# Mutating a minibinder against YlbF

The starting design is an 89-residue minibinder that lays its first and third helices against a largely helical surface of YlbF, a cell fate regulator of the YheA/YmcA/DUF963 family from Eubacteriales.

Target: MAKIDAALDLCVELGKILSETEEFQKMKEAEANLLHGEEARALVEGLQALQMEIQKKKLAGLQLTEEDKKRMQETEAKALANPLVKASFEAHEKFQGVMSLVSTKIREGINSNSQQMPTDEEEEEDLN

Starting design: MSEEEIRRFRMSIFILLQMFEIQLFLELFSDVDVSEEEREEYAEAFIEATKKRLRNEFSDIDEEELEFMAEMLHEMMERMIERFRRRSQ

Folding the sequences together gives this model.
């Protein structure tokens, strides 16, 4: 088995474990709450419909009116303010934090053949 | 729910999460000045990252839908950036 194939197999096993984390399960629970919350679901689906409408208008060569811009801002603001929508984002952010830590540990493993003593942790911010 | 309705709902969530991610970025990096060249580079990177995420989430997405969605989300990002800048005037 090539080394890359073994690495990919490990990634699948990692994904299985990640799906069992509390953070992942809470993220999926928040999505289910959105699906079953009629008001929140309507806001989320309405945002998609409006974004699609505006994009089709642009592709047809039409300019966005001031009313179009106002509708978009109002729809986005309503979605951002909804507590179930916000809870879903927060749960996704927590799981993204888990994935960021995973990325850090993979990088640590890549560098391990150059380690001679335990290293200090990095002090950089990671935007992704 | 039908398979189509589930997919549509998942796409709605995807758009929502991108909107929140853009908002968080703008709030965290509000002091950063970005040149026009850097902005163009960020736009290209945003589009490519968005396409990769869409392919990962939607295995049945074809190229036409992928391009449409990526452009739509890029335009949403640009509108949010412009709105954010105006609040400082």
């Amino acid at each position: 088995m090539a080394k890359i194939d073994a690495a990919l197999d490990l990634c699948v096993e990692l994904g299985k474990i990640l799906s069992e984390t509390e953070e992942f399960q809470k993220m999926k629970e928040a999505e289910a709450n959105l699906l079953h919350g009629e008001e929140a679901r309507a806001l989320v689906e309405g945002l998609q419909a409006l974004q699609m409408e505006i994009q089709k208008k642009k592709l047809a060569g039409l300019q966005l009116t001031e009313e179009d811009k106002k509708r978009m801002q109002e729809t986005e603001a309503k979605a951002l303010a909804n507590p179930l929508v916000k809870a879903s984002f927060e749960a996704h952010e927590k799981f993204q934090g888990v994935m960021s830590l995973v990325s850090t540990k993979i990088r640590e493993g890549i560098n391990s053949n150059s380690q001679q003593m335990p290293t200090d942790e990095e002090e950089e911010e990671d935007l992704n | 729910m039908s398979e189509e309705e589930i997919r549509r709902f998942r796409m709605s969530i995807f758009i929502l999460l991108q909107m929140f991610e853009i908002q968080l970025f703008l709030e965290l990096f509000s002091d950063v000045d970005v040149s026009e060249e850097e902005r163009e580079e960020y736009a290209e990177a945003f589009i490519e990252a968005t396409k990769k995420r869409l392919r990962n989430e939607f295995s049945d997405i074809d190229e036409e839908e992928l391009e449409f969605m990526a452009e739509m989300l890029h335009e949403m990002m640009e509108r949010m950036i412009e709105r954010f800048r105006r609040r400082s005037q």

Along binder helix 1, Phe9 meets target Leu34 and Leu35, while binder Leu16 and Phe20 cover a hydrophobic patch formed by target Leu80, Val85 and Phe89. Helix 3 runs along the target from Gln51 to Leu59.

All structures and binding effects here are computational predictions, not measurements. Each candidate is made from, and compared with, the best design so far, called the parent.

## p.Ser12Leu/p.Leu17His

Should we keep p.Ser12Leu/p.Leu17His, cut it, or be indifferent? Cut it; predicted binding worsens sharply.

In the parent, binder Ser12 sits against target Val44 and Glu45 and hydrogen-bonds to Gln48, while binder Leu17 touches target Phe89 and His92. The candidate cannot be placed reliably. Leucine may crowd the serine's site, or histidine may be too polar for its own.

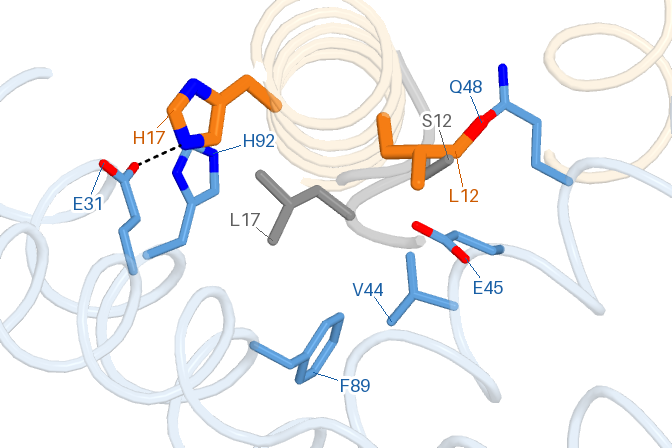
Close-up of p.Ser12Leu/p.Leu17His, with old side chains gray, new ones orange, and target residues, including Val44, Gln48, Phe89 and His92, blue. In every panel, a dashed line is a polar contact in that particular model; the text counts only contacts that most of the models share.

## p.Leu17His/p.Gln23Tyr

How would p.Leu17His/p.Gln23Tyr change engagement with the target? It greatly strengthens predicted engagement, and this candidate becomes the parent.

Binder His17 keeps the leucine's contacts with target Phe89 and His92 and adds a hydrogen bond to Ser88. Binder Tyr23 reaches target Leu80, where glutamine had no lasting partner. Either may help. Since histidine is acceptable here, p.Ser12Leu becomes the likelier cause of the previous loss.

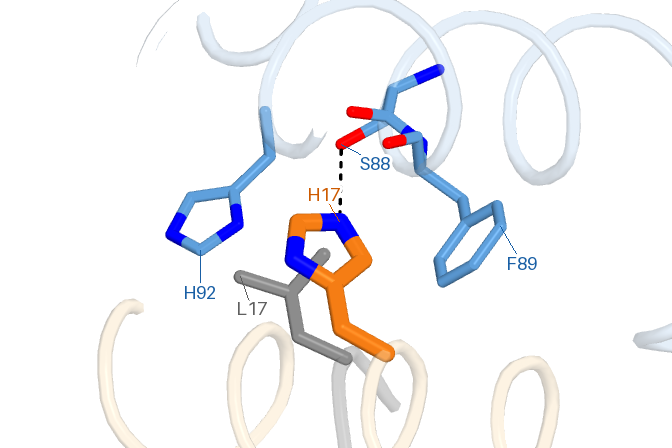
p.Leu17His beside target Ser88, Phe89 and His92.

## p.Leu16Ile/p.Glu27Ser

What would you expect p.Leu16Ile/p.Glu27Ser to do to binding? Probably strengthen it, according to the prediction, so both mutations join the parent.

Binder Leu16 touches target Leu47 and Val85; isoleucine also reaches Val44 and Ala79, although binder Ser12 loses its hydrogen bond to target Gln48. Branching nearer the backbone may fit this hydrophobic patch better. Binder position 27 makes no consistent contact either way, but an indirect contribution remains possible.

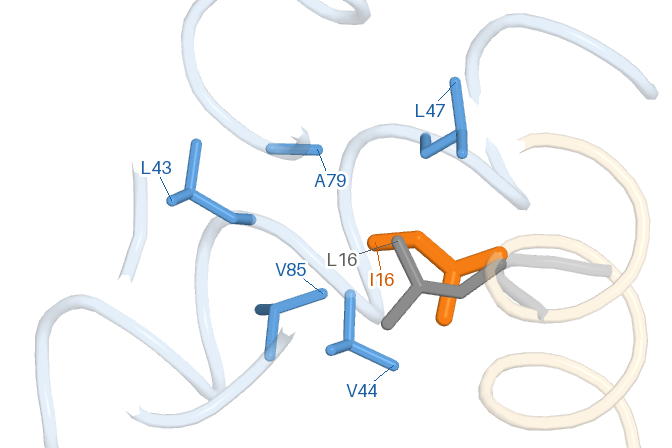
p.Leu16Ile among target Val44, Leu47, Ala79 and Val85.

## p.Phe9Val/p.Ile16Gln

Is p.Phe9Val/p.Ile16Gln harmful or helpful? Very harmful, the prediction suggests.

No dependable binding arrangement emerges. Valine probably lacks the reach of binder Phe9, which spans target Leu34, Leu35 and Glu45. Glutamine puts a polar amide into the patch that binder Ile16 fills, where it would shed water for little return.

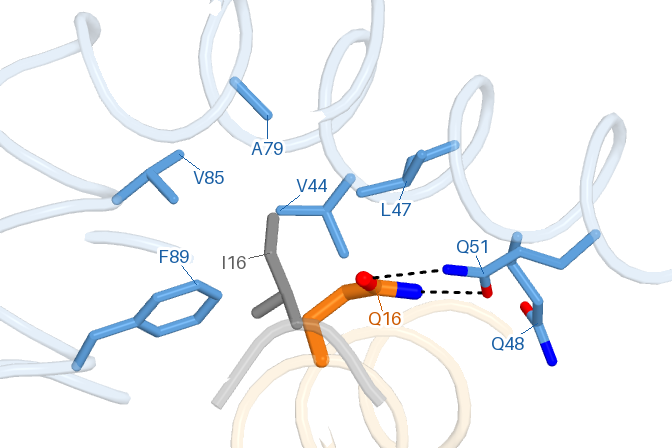
p.Ile16Gln with target Val44, Leu47, Ala79 and Val85.

## p.Met19Lys/p.Glu65Asp

Is p.Met19Lys/p.Glu65Asp an improvement or a regression from the parent? A large regression in predicted binding.

Binder Met19 lies against target Glu76 and Leu80, whereas binder Glu65 has no regular partner. Lysine might seem a match for the glutamate, but the modelled complex becomes uncertain. Burying a charge beside the leucine could be costly, and aspartate may also weaken helix 3.

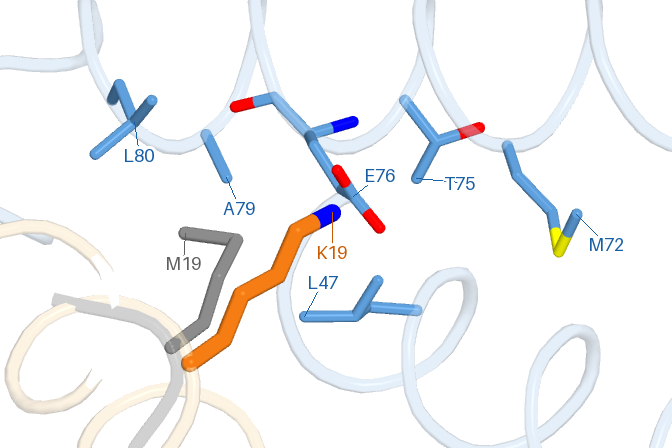
p.Met19Lys, laid onto the parent's pose, near target Leu47, Glu76 and Leu80.

## p.Phe25His/p.Met72Arg

With p.Phe25His/p.Met72Arg, does the binder hold on any differently? Yes, it is predicted to lose much of its hold.

Binder Met72 nestles against target Gln51, Met52 and Gln55, and the candidate finds no convincing placement. A bulky, charged arginine may suit this uncharged site poorly. Binder Phe25 has no steady target partner, so any harm from replacing it would presumably come through the fold.

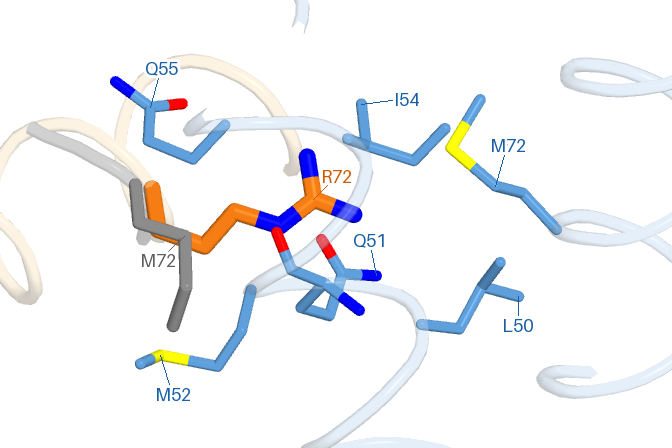
p.Met72Arg, laid onto the parent's pose, near target Gln51, Met52 and Gln55.

## p.Glu65Asp/p.Phe68Ile

What is your call on p.Glu65Asp/p.Phe68Ile: keep, cut, or indifferent? Cut; computed binding falls steeply.

The ring of binder Phe68 covers target Met52, Gln55, Lys56 and Leu59. Isoleucine is hydrophobic too, but smaller and not flat, which may explain why the binder's position becomes doubtful. The aspartate accompanies a loss again, so it cannot be cleared.

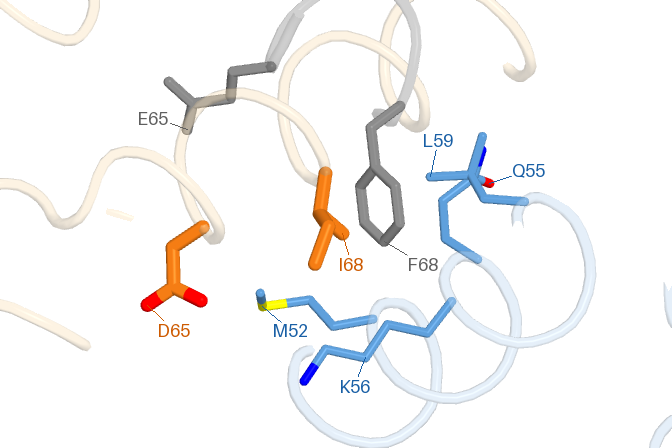
p.Glu65Asp/p.Phe68Ile with target Met52, Gln55, Lys56 and Leu59.

## p.Phe9Val/p.Phe68Ile

What does p.Phe9Val/p.Phe68Ile do to engagement? It severely weakens it in the prediction.

This candidate removes a ring from each binding helix, one facing target Leu34 and Leu35, the other target Met52 and Leu59. No reliable complex results. Hydrophobicity alone seems insufficient, though the loss cannot be divided between the sites.

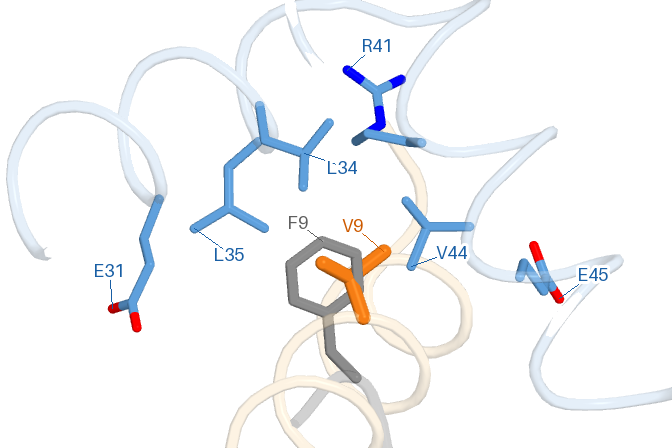
p.Phe9Val near target Leu34, Leu35 and Glu45.

## p.Phe9Gly/p.Phe68Ile

What effect, if any, would you expect from p.Phe9Gly/p.Phe68Ile? Probably much weaker binding, as modelled.

The binder again lacks a settled position. Glycine leaves no side chain to cover target Leu34 and Leu35 and tends to loosen helices. With p.Phe68Ile also present, its own cost is unknown.

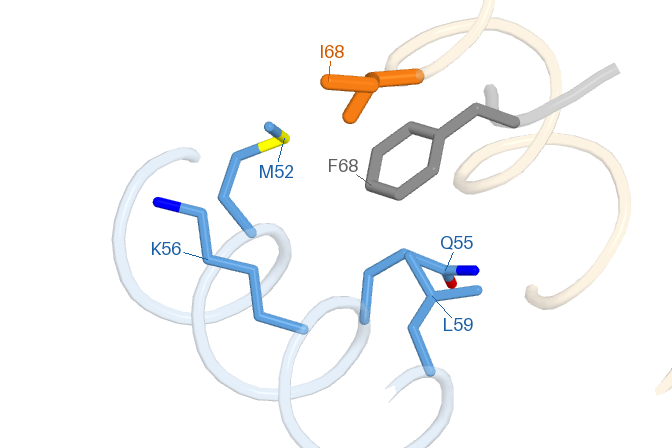
p.Phe68Ile beside target Met52, Gln55, Lys56 and Leu59.

## p.Phe20Met/p.Glu75Ile

Does p.Phe20Met/p.Glu75Ile help or harm? It apparently harms predicted binding.

Binder Met20 retains the ring's contacts with target Leu80, Val85, Lys86 and Phe89 but misses Ala79. Binder Ile75 touches target Gln55 and Lys58, yet cannot form the salt bridge that glutamate makes with Lys58. The new nonpolar contact seems not to repay these losses.

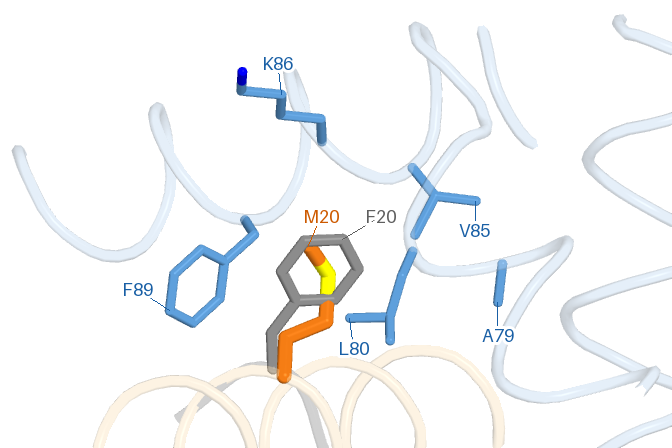
p.Phe20Met against target Ala79, Leu80, Val85, Lys86 and Phe89.

## p.Ser12Phe/p.Glu21Asp

Does p.Ser12Phe/p.Glu21Asp improve on the parent or regress? Predicted binding regresses badly.

The candidate has no trustworthy placement. Binder Ser12 fits close to target Val44 and Gln48, and phenylalanine, like leucine earlier, probably needs more room than exists. Aspartate at binder position 21 preserves a negative charge that, in the parent, lies near target Glu93.

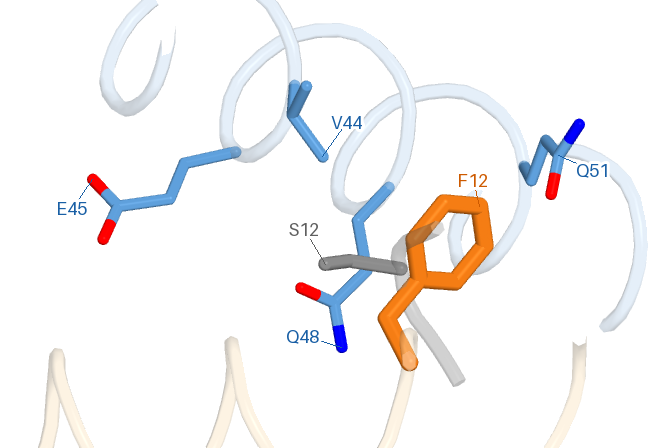
p.Ser12Phe near target Val44, Glu45, Gln48 and Gln51.

## p.Ile15Val/p.Met76Asn

If we swap in p.Ile15Val/p.Met76Asn, does the grip change? Yes, the modelled grip loosens.

Binder Ile15 rests on target Gln48, and binder Met76 on target Gln51. Their shorter replacements only graze these glutamines, and binder Ile16 slips away from target Leu47 and Ala79. Even polar target residues seem to offer useful packing surface to side chains long enough to reach.

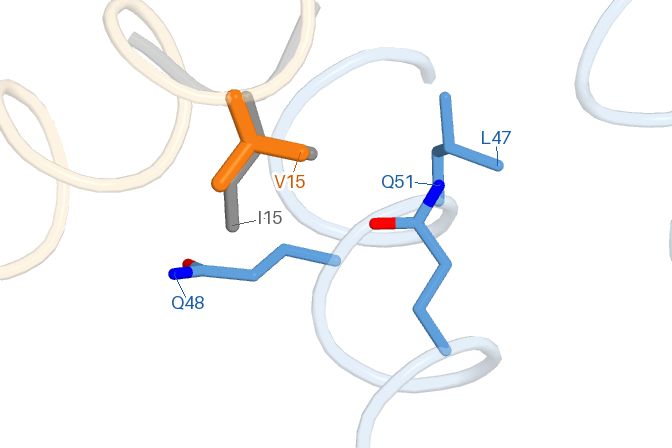
p.Ile15Val beside target Leu47, Gln48 and Gln51.

## p.Ile13His/p.Glu21Tyr

Keep, cut, or indifferent for p.Ile13His/p.Glu21Tyr? Cut; binding is predicted to be far poorer.

Binder Tyr21 removes the like-charge pairing with target Glu93, touches Phe89, and hydrogen-bonds to His92 and Glu93. Binder His13 bonds to target Ser88 and stays by Glu31, but gives up the isoleucine's contact with Leu34. Lost hydrophobic packing may matter, though these contacts do not explain so large a drop.

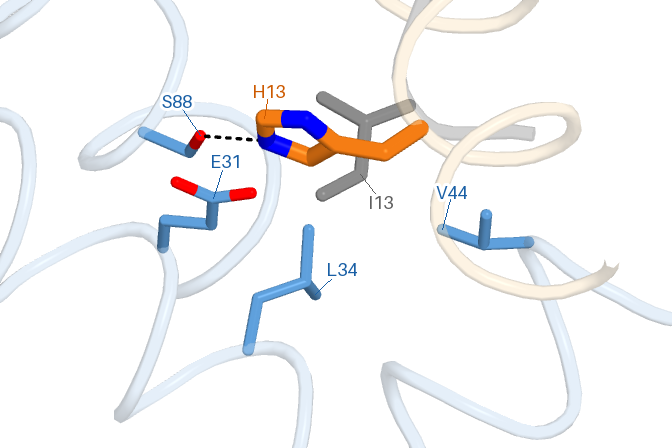
p.Ile13His among target Glu31, Leu34, Val44 and Ser88.

## p.Arg8Lys/p.Ser12Ala

How does engagement respond to p.Arg8Lys/p.Ser12Ala? Predicted engagement is about unchanged, and the parent stays.

Binder Ala12 keeps the serine's contacts with target Val44 and Gln48. Binder Arg8 only brushes target Gln48, while Lys8 makes a backbone hydrogen bond with it. Beside the leucine and phenylalanine results, this suggests that smallness matters more than the hydroxyl at position 12.

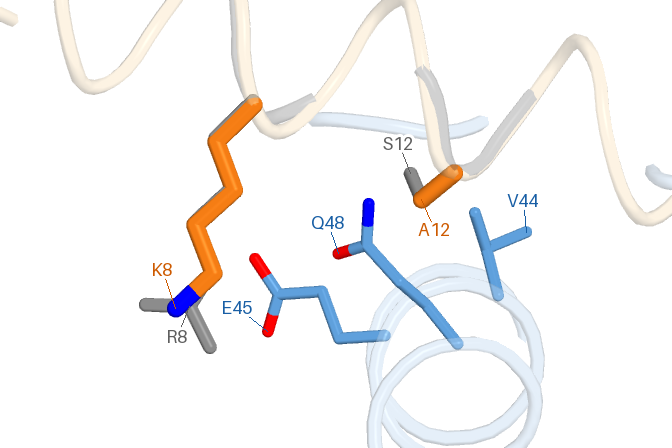
p.Arg8Lys/p.Ser12Ala with target Val44, Glu45 and Gln48.

## p.Phe9Asn/p.Phe20Gln

What would p.Phe9Asn/p.Phe20Gln do to binding strength? The prediction is that it weakens it drastically.

Polar amides replace the binder rings facing target Leu34 and Leu35 and the patch around target Leu80, Val85 and Phe89. No credible complex remains, plausibly because amides are poor partners for such oily surfaces.

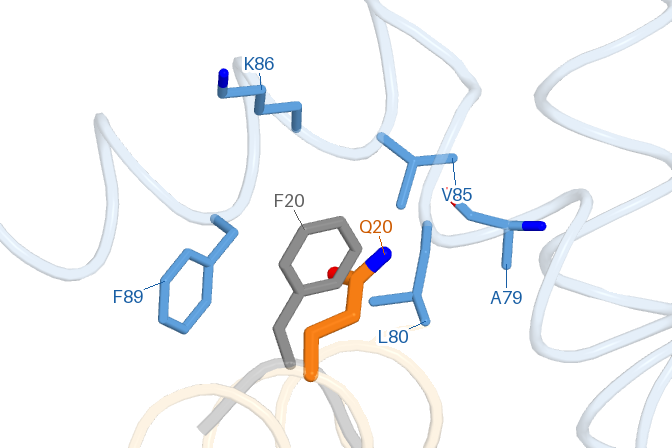
p.Phe20Gln, laid onto the parent's pose, near target Leu80, Val85 and Phe89.

## p.Met69Leu/p.Arg83Tyr

Harmful or helpful: which is p.Met69Leu/p.Arg83Tyr? Strongly harmful, by the computed result.

Binder Arg83 touches target Gln73 and forms a salt bridge with Glu76; tyrosine does neither. Binder Leu69 loses only the methionine's faint contact with target Met52. The missing charge is thus the likelier cause, even though binder Arg79 takes up a salt bridge with target Glu76.

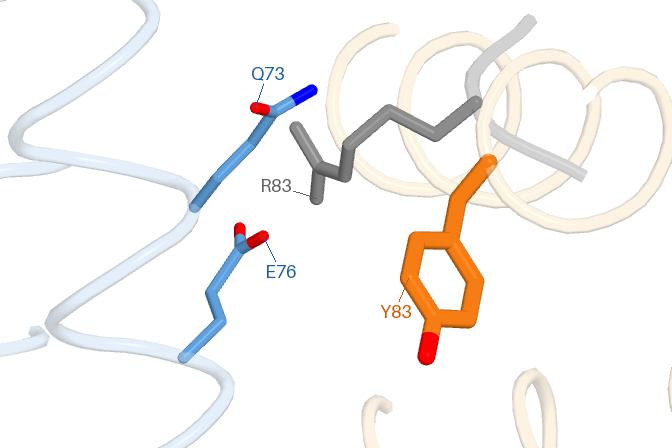
p.Arg83Tyr near target Gln73 and Glu76.

## p.Phe29Leu/p.Phe68His

Against the parent, is p.Phe29Leu/p.Phe68His a step forward or back? A step back in predicted binding.

Binder His68 keeps target Gln55 but loses Met52, Lys56 and Leu59, and binder Met72 and Met76 also shed contacts. The smaller, more polar ring seems to secure helix 3 less well. Position 29, in a binder loop, has no persistent target contact in either form.

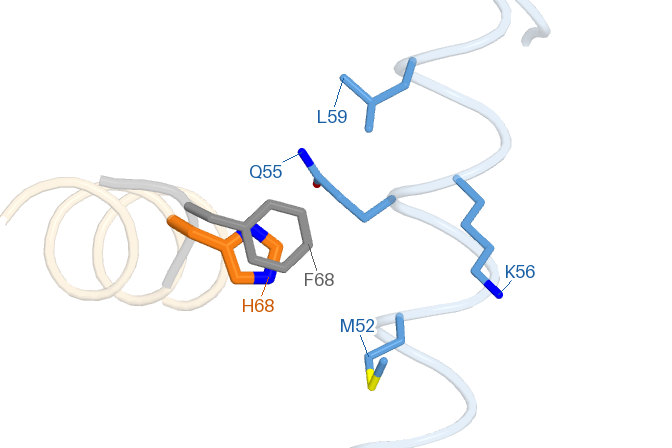
p.Phe68His with target Met52, Gln55, Lys56 and Leu59.

## What the predictions favor

The best design carries p.Leu16Ile/p.Leu17His/p.Gln23Tyr/p.Glu27Ser. It has a confidently modelled interface and is predicted to bind far better than the start.

Final design: MSEEEIRRFRMSIFIIHQMFEIYLFLSLFSDVDVSEEEREEYAEAFIEATKKRLRNEFSDIDEEELEFMAEMLHEMMERMIERFRRRSQ

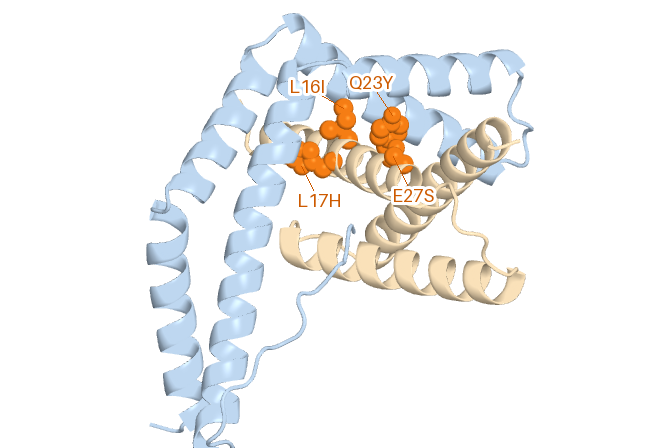
The whole final complex, with the target pale blue, the binder pale orange and side chains that differ from the start as orange spheres.

Because mutations come in pairs, these preferences are inferences. On binder helix 1, the predictions favor a hydrophobic core: Phe9 and Ile13 against target Leu34, and Ile16, Met19 and Phe20 over the patch formed by target Val44, Leu47, Ala79, Leu80, Val85 and Phe89. Binder Ile15 supplies reach toward target Gln48, while position 12 should stay small, as serine or alanine. At the rim, binder His17 offers a hydrogen bond to target Ser88, and binder Tyr23 covers target Leu80.

On helix 3, they favor a large aromatic at position 68 and long, uncharged Met72 and Met76 along the target's Gln51 to Leu59 stretch. Complementary charges complete the interface, with binder Glu75 facing target Lys58 and binder Arg83 facing target Glu76.

They argue against bulk at position 12, smaller or polar side chains in the core, and giving up salt bridges or hydrophobic packing for new contacts elsewhere.